# Antibody variants against SdhE

The target is SdhE from Betaproteobacteria, an assembly factor that helps attach FAD to succinate dehydrogenase. The site in question is a largely helical surface with a connecting loop, where many charged side chains accompany a tryptophan and several leucines.

Target sequence: MTAYDPIELKRIRWRSRRGLLELDLVLEKFFAGPFDQLAPAQIDAYRRLLDLPDTDFLDVVNGKADLDDSELMAIVAILRSL

Starting antibody Fv: VH: QVQLQESGPGLVKPSETLSLTCTVSGFSVSGYINHWVRQAPGKGLEWLGVIFVSGSTDYNTPFTSRLTISVDTSKNQFSLKLSSVTAADTAVYYCARAERRAFDHWGQGTLVTVSS VL: EIVLTQSPDFQSVTPKEKVTITCRASQSVENDLHWYQQKPDQSPKLLIKHASTLQSGIPSRFSGSGSGTDFTLTINSLEAEDAATYYCQQYDELPITFGQGTKLEIK

Folding the sequences together gives this model.
Amino acid sequence: MTAYDPIELKRIRWRSRRGLLELDLVLEKFFAGPFDQLAPAQIDAYRRLLDLPDTDFLDVVNGKADLDDSELMAIVAILRSL
Amino acid sequence: QVQLQESGPGLVKPSETLSLTCTVSGFSVSGYINHWVRQAPGKGLEWLGVIFVSGSTDYNTPFTSRLTISVDTSKNQFSLKLSSVTAADTAVYYCARAERRAFDHWGQGTLVTVSS
Amino acid sequence: EIVLTQSPDFQSVTPKEKVTITCRASQSVENDLHWYQQKPDQSPKLLIKHASTLQSGIPSRFSGSGSGTDFTLTINSLEAEDAATYYCQQYDELPITFGQGTKLEIK
């Protein structure tokens, strides 16, 4: 059972609607199943990814750039698999 | 250059449906999250609803039973229908684009008057 | 729903003076707080995004600060063209809400 603040979960889902079609399609797949499998620490890492500018986030998801943070890159690996 | 332009009838009778279209240029309507906002004469700004890139929508609570927002990607437009209008729905209606969670471009607004 | 309360509601100001407008959120919105200027009979115009980032094309006399619940819009050396109503707006959660507005007039 994952104990994560439901207000923060709602905010995370809203912040994941970025307005770039390609990115939003990947994030829709992410929320269709994989997000629910995350531990609280992984949810925190995903939340930090949401701070990226939209184009940087898309570049990372598409494999055009990596981040210098192993916790973020673990989540990025999931996003890239979708 | 990014532009949004509202169009539709400026006068609507009570109990009828207010129908507006926002035509966008300089970007694809399906590539951004788009919103409707209104402002009653002499009043502040009131958010009505949003249409996401997927075509799904969310509406402000007072409007959930009366409001429909839709998109026509072939015409690069998104639209608003507000049913069962009253004088309280008299306002300037704005369409707006969100980029990075801020409304970076707005239409010029169109006044819709609901008059018996 | 998040309530944004601006202060003051109205201010009459002299050109070249510094103006400060505040916005208080009923709960934390982190930096998802944005400022708009609206002149009479015009649509709103984005001034400041994410609490403190100046929008392209906006004069540098405008600045924003704050995070969480307390935010400030500052106009350094007010100009006559800055007479307008200013709104804060949060995008942190739905429904999107605006402050009630602050009207600035020039003496």

Antibody residues are labelled heavy or light and numbered sequentially along each chain. All structures and binding outcomes here are computer predictions, not measurements. Each variant is compared with the baseline, the best design up to that point.

## Heavy S56E

Q: Heavy S56, in CDR-H2, has no assignable contacts because the starting antibody cannot be placed reliably on the target. What does glutamate do here?

A: Predicted binding is essentially unchanged, and serine stays. The placement remains too uncertain to interpret.

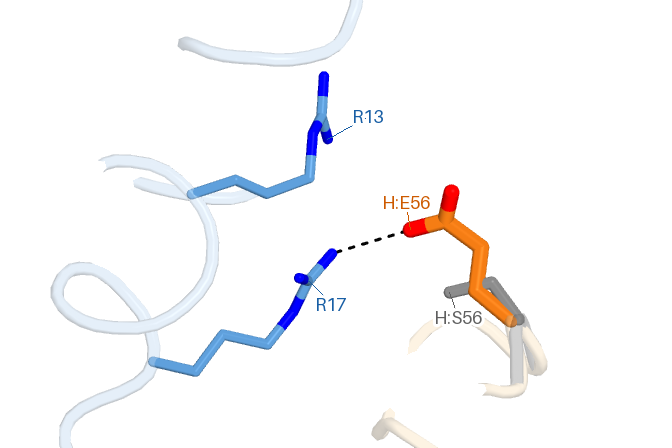
Heavy S56E near target R13 and R17, with the old binder laid onto the new pose, the old side chain gray, the new one orange and target residues blue. Here and below, any dashes link polar atoms that lie close in one sampled model; a bond that most other predictions lack is treated as absent in the text.

## Light D32W

Q: Light D32, in CDR-L1, likewise has no dependable partners. How does a bulky tryptophan fare in its place?

A: The variant is predicted to bind worse and is set aside. With no trustworthy model of either complex, the cause is unclear.

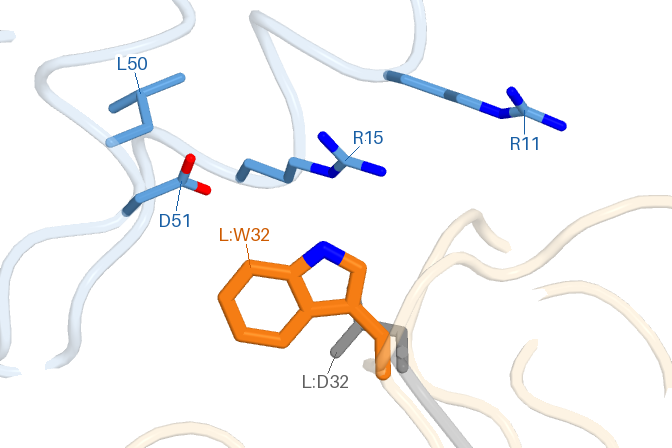
Light D32W with target R11, R15, L50 and D51.

## Heavy I33N

Q: The contacts of heavy I33, in CDR-H1, are also unresolved. What follows when it becomes polar asparagine?

A: Predicted affinity is lower, so isoleucine remains. The docking is still uncertain and offers no explanation.

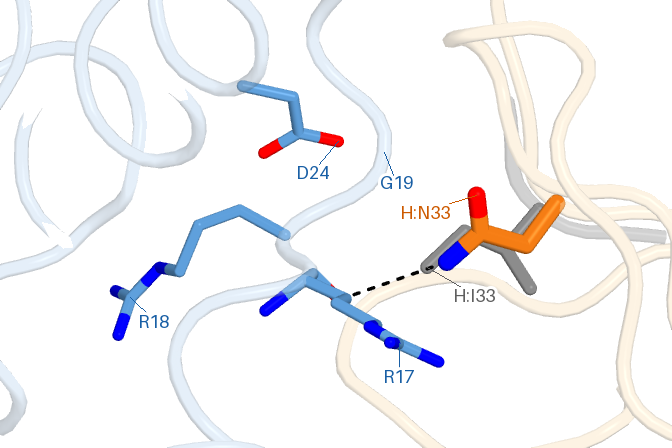
Heavy I33N with target R17, R18, G19 and D24.

## Light E93L

Q: Light E93, in CDR-L3, has no established contacts. What happens when leucine replaces this acid?

A: Predicted binding is greatly improved, and this variant becomes the baseline. The antibody now takes a defined position, with light L93 against target K10 and R11. Both have long hydrocarbon stems beneath their charged tips, which probably suit a nonpolar neighbour.

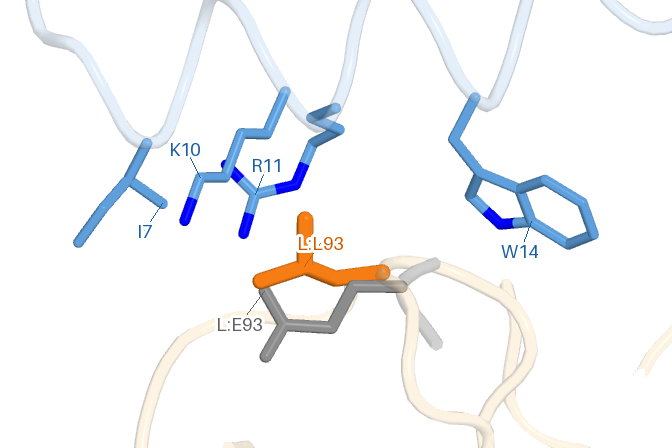
Light E93L with target I7, K10, R11 and W14.

## Heavy S54T

Q: Heavy S54, in CDR-H2, hydrogen bonds to target E28. What is the effect of threonine?

A: The mutation is predicted to boost binding and is carried forward. Heavy T54 keeps the hydrogen bond and also rests against target D24, L25 and E28. Its extra methyl group seems to add enough packing to outweigh two losses: the contact of heavy V53 with target L21, and a salt bridge from light E30 to target R47.

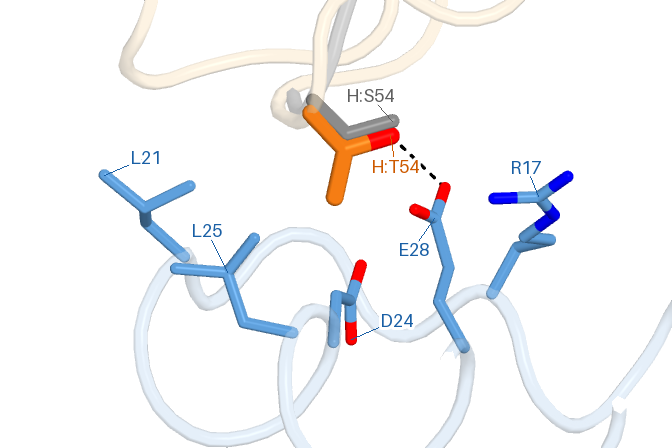
Heavy S54T with target R17, L21, D24, L25 and E28.

## Heavy V53R

Q: Next door, heavy V53 lies against target G19 and D24. How does arginine compare?

A: Predicted affinity is far lower, and valine is retained. Heavy R53 hydrogen bonds to the backbone of target G19 and touches G19, L20 and L21, but forms no salt bridge with D24. Heavy I33 also loses contact with target R17. A long, charged side chain may disturb the fit against this target loop.

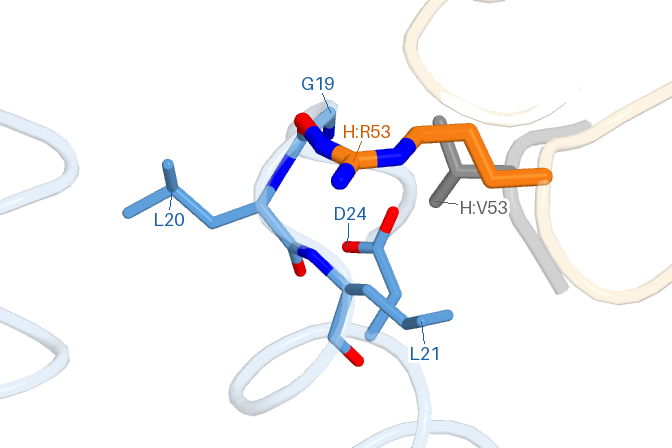
Heavy V53R with target G19, L20, L21 and D24.

## Light Y91L and L94Y

Q: In CDR-L3, light Y91 and L94 both touch target W14, and Y91 also hydrogen bonds to it through the antibody backbone. What if their side chains trade places?

A: The pair is predicted to be strongly deleterious and is dropped. Light L91 keeps the backbone bond but loses the packing, while light Y94 still meets target W14. Contacts shift elsewhere too, with heavy I33 leaving target R17 and heavy V50 reaching target W14. Losing the ring at light 91 or crowding light 94 could be responsible, but the two cannot be separated here.

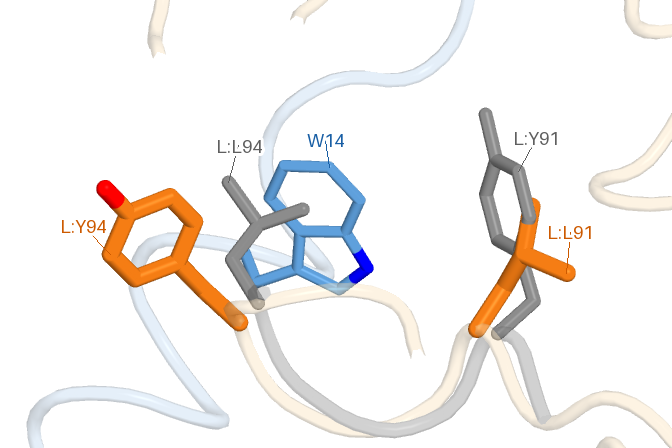
Light Y91L and L94Y with target W14.

## Light L94A

Q: Light L94 sits against target W14. What comes of trimming it to alanine?

A: This variant is predicted to bind better and becomes the baseline. Light A94 still touches target W14, and its backbone now hydrogen bonds to target K10. Heavy V50 gains contact with target W14, although heavy I33 and light D92 stop packing against target R17 and R11, respectively. The smaller side chain plausibly lets the loop settle closer to the helix.

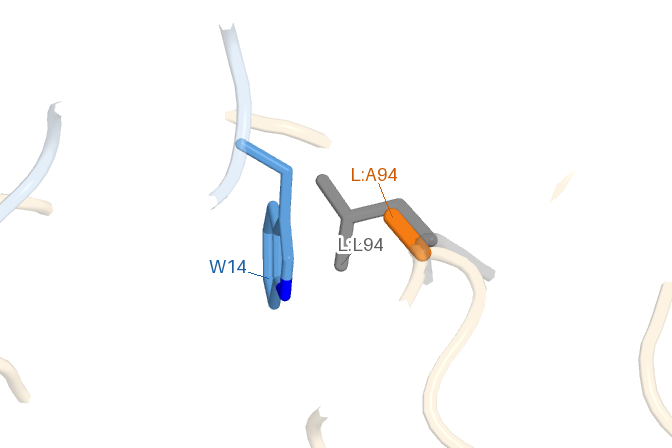
Light L94A with target W14.

## Light I96V

Q: Light I96, in CDR-L3, also contacts target W14. What does valine, one carbon smaller, do?

A: The mutation is predicted to be neutral, so the baseline keeps isoleucine. Valine still reaches target W14, suggesting that the extra carbon contributes little.

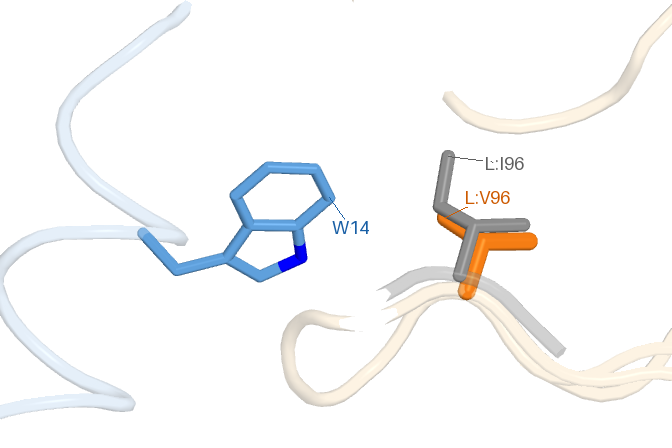
Light I96V with target W14.

## Heavy R101Q

Q: Heavy R101, in CDR-H3, lies near another positive residue, target R15. How does uncharged glutamine fare?

A: Predicted binding is reduced, and arginine stays. Heavy Q101 makes no consistent target contact. Light D92 regains its packing against target R11, but light A94 loses its backbone bond to target K10. That indirect loss may outweigh any relief from repulsion.

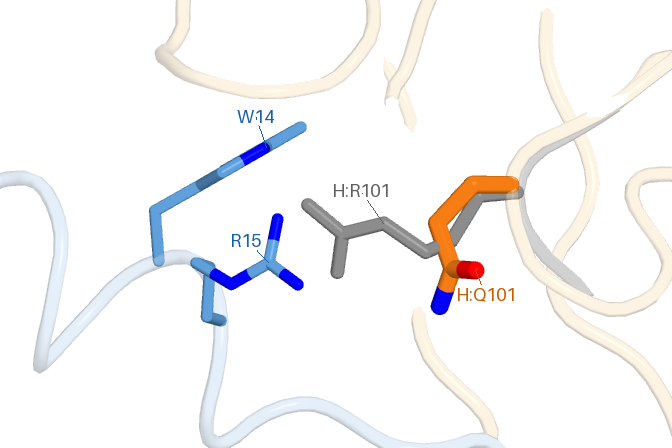
Heavy R101Q with target W14 and R15.

## Light L93W

Q: Light L93 lies along target K10 and R11. What happens with tryptophan there?

A: It is predicted to diminish binding sharply and is not kept. Light W93 touches the same residues, but light Q27 loses its hydrogen bond to target R11, heavy T54 parts from target L25, and heavy R101 shifts from target R15 toward R18. The large ring may push the wider interface out of register.

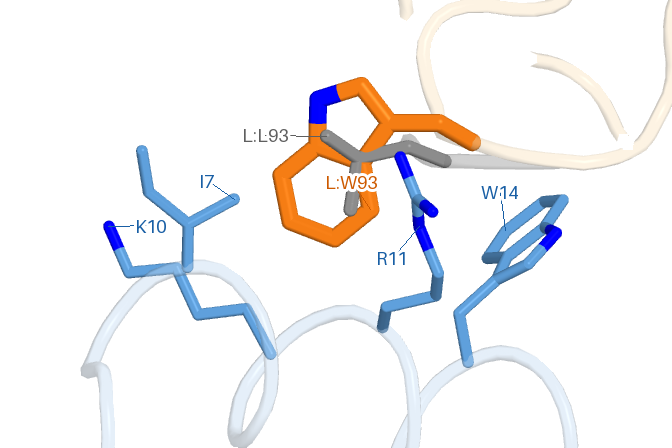
Light L93W with target I7, K10, R11 and W14.

## Light Q55E

Q: Light Q55, in CDR-L2, has no persistent contact with the target. What does glutamate's negative charge do?

A: Predicted binding is about the same, and the baseline stands. Light E55 finds no steady partner either, probably because it is too far away.

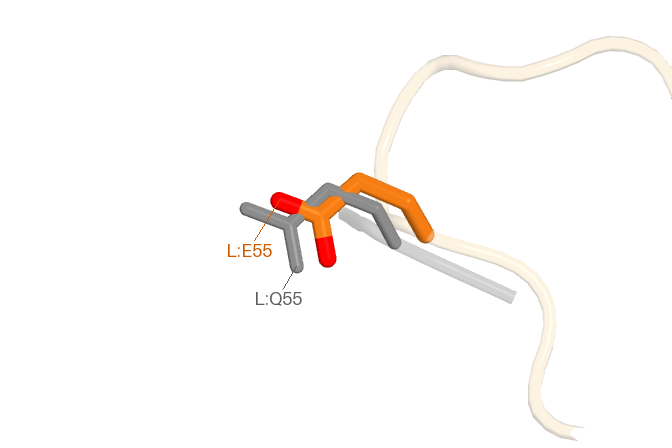
Light Q55E, with no target residue close enough to be drawn.

## Light L93Q

Q: How does polar glutamine compare with light L93, which contacts target K10 and R11?

A: The variant is predicted to bind far worse, so leucine stays. Light Q93 packs against target R11 alone. Light E30 gains a salt bridge to that arginine, while light Q27 loses its hydrogen bond to it. An amide seems a poor substitute for leucine's nonpolar surface across the two stems.

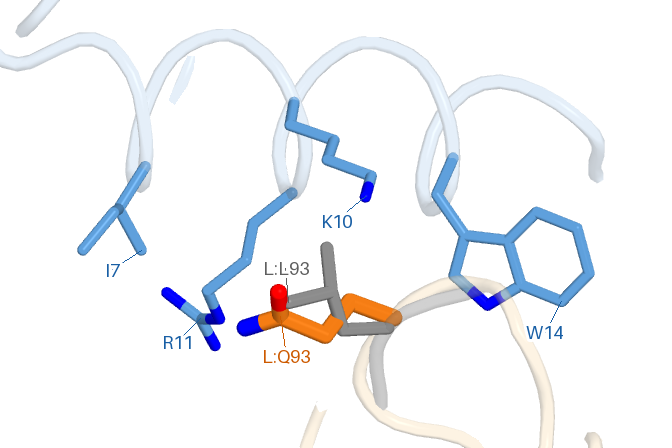
Light L93Q with target I7, K10, R11 and W14.

## Light E30R and I96V

Q: Light E30, in CDR-L1, only grazes target R15, and light I96 touches target W14. What results from arginine at 30 together with valine at 96?

A: Predicted affinity is higher, and both mutations enter the baseline. Light R30 forms a salt bridge with target D51 and lies against target R15 despite their like charges. Light V96 stays on target W14, joined by heavy W47 from the framework, and heavy R101 is no longer close to target R15. Since I96V alone is predicted to be neutral, E30R and its salt bridge likely drive the gain, though a joint effect is possible.

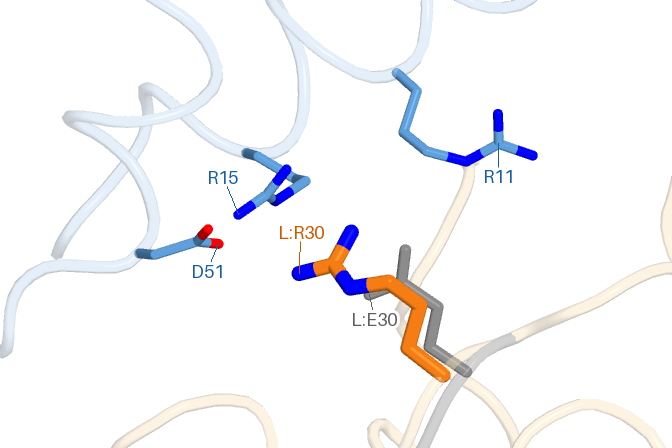
Light E30R with target R11, R15 and D51.

## Light L93E

Q: Light L93 still rests on target K10 and R11. What does restoring glutamate do in this baseline?

A: The reversal is predicted to be deleterious and is discarded. Light E93 makes a salt bridge with target R11 but gives up leucine's packing, which appears to be worth more than the charge pair.

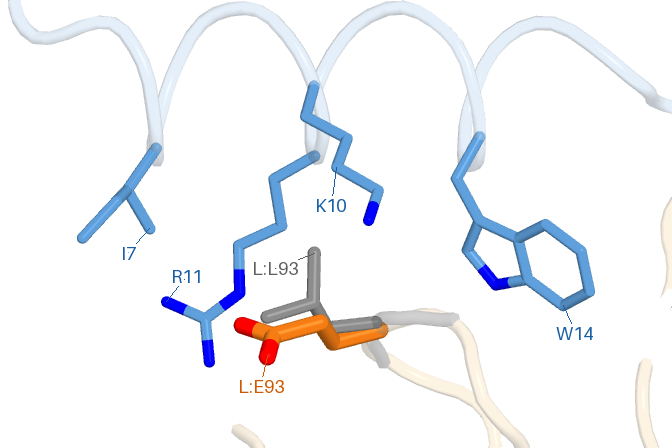
Light L93E with target I7, K10, R11 and W14.

## The resulting design

The best design overall carries heavy S54T with light E30R, E93L, L94A and I96V. It is predicted to bind far better than the start, and its interface is modelled with confidence.

Final sequence: VH: QVQLQESGPGLVKPSETLSLTCTVSGFSVSGYINHWVRQAPGKGLEWLGVIFVTGSTDYNTPFTSRLTISVDTSKNQFSLKLSSVTAADTAVYYCARAERRAFDHWGQGTLVTVSS VL: EIVLTQSPDFQSVTPKEKVTITCRASQSVRNDLHWYQQKPDQSPKLLIKHASTLQSGIPSRFSGSGSGTDFTLTINSLEAEDAATYYCQQYDLAPVTFGQGTKLEIK

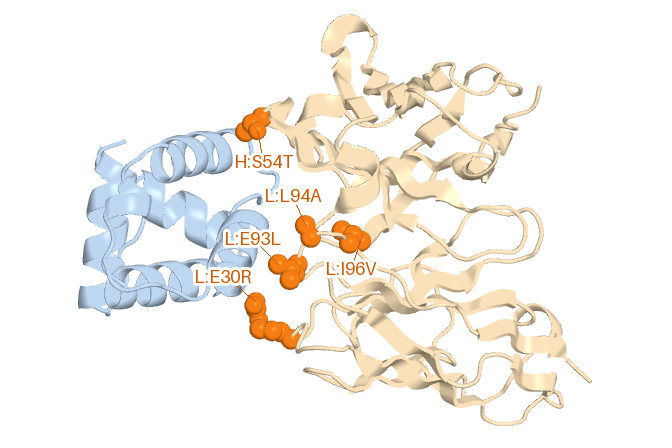
The whole final complex, with the target pale blue, the binder pale orange and side chains that differ from the start as orange spheres.

## What SdhE wants from a binder

The predictions favor a nonpolar, partly aromatic cradle for target W14, formed by light Y91, A94 and V96 with heavy W47, V50 and F52. Small alanine is preferred to leucine at light 94, while valine or isoleucine serves at light 96. At light 93, they favor a medium-sized hydrophobic side chain across target K10 and R11, with leucine ahead of tryptophan, glutamine and glutamate.

In CDR-H2, compact branched residues are favored: heavy V53 against target G19, L21 and D24, and heavy T54 hydrogen bonding to target E28. Polar contacts complete the modelled interface, with light R30 pairing with target D51, and light Q27 and D92 holding target R11.

The predictions argue against arginine at heavy 53, glutamine at heavy 101 and the combined light Y91L and L94Y swap. Light D32W and heavy I33N are also disfavored, though tried only in the uncertain starting complex. Charge matching alone is a poor guide on this surface, where the favored side chains appear to be those whose size and shape also fit.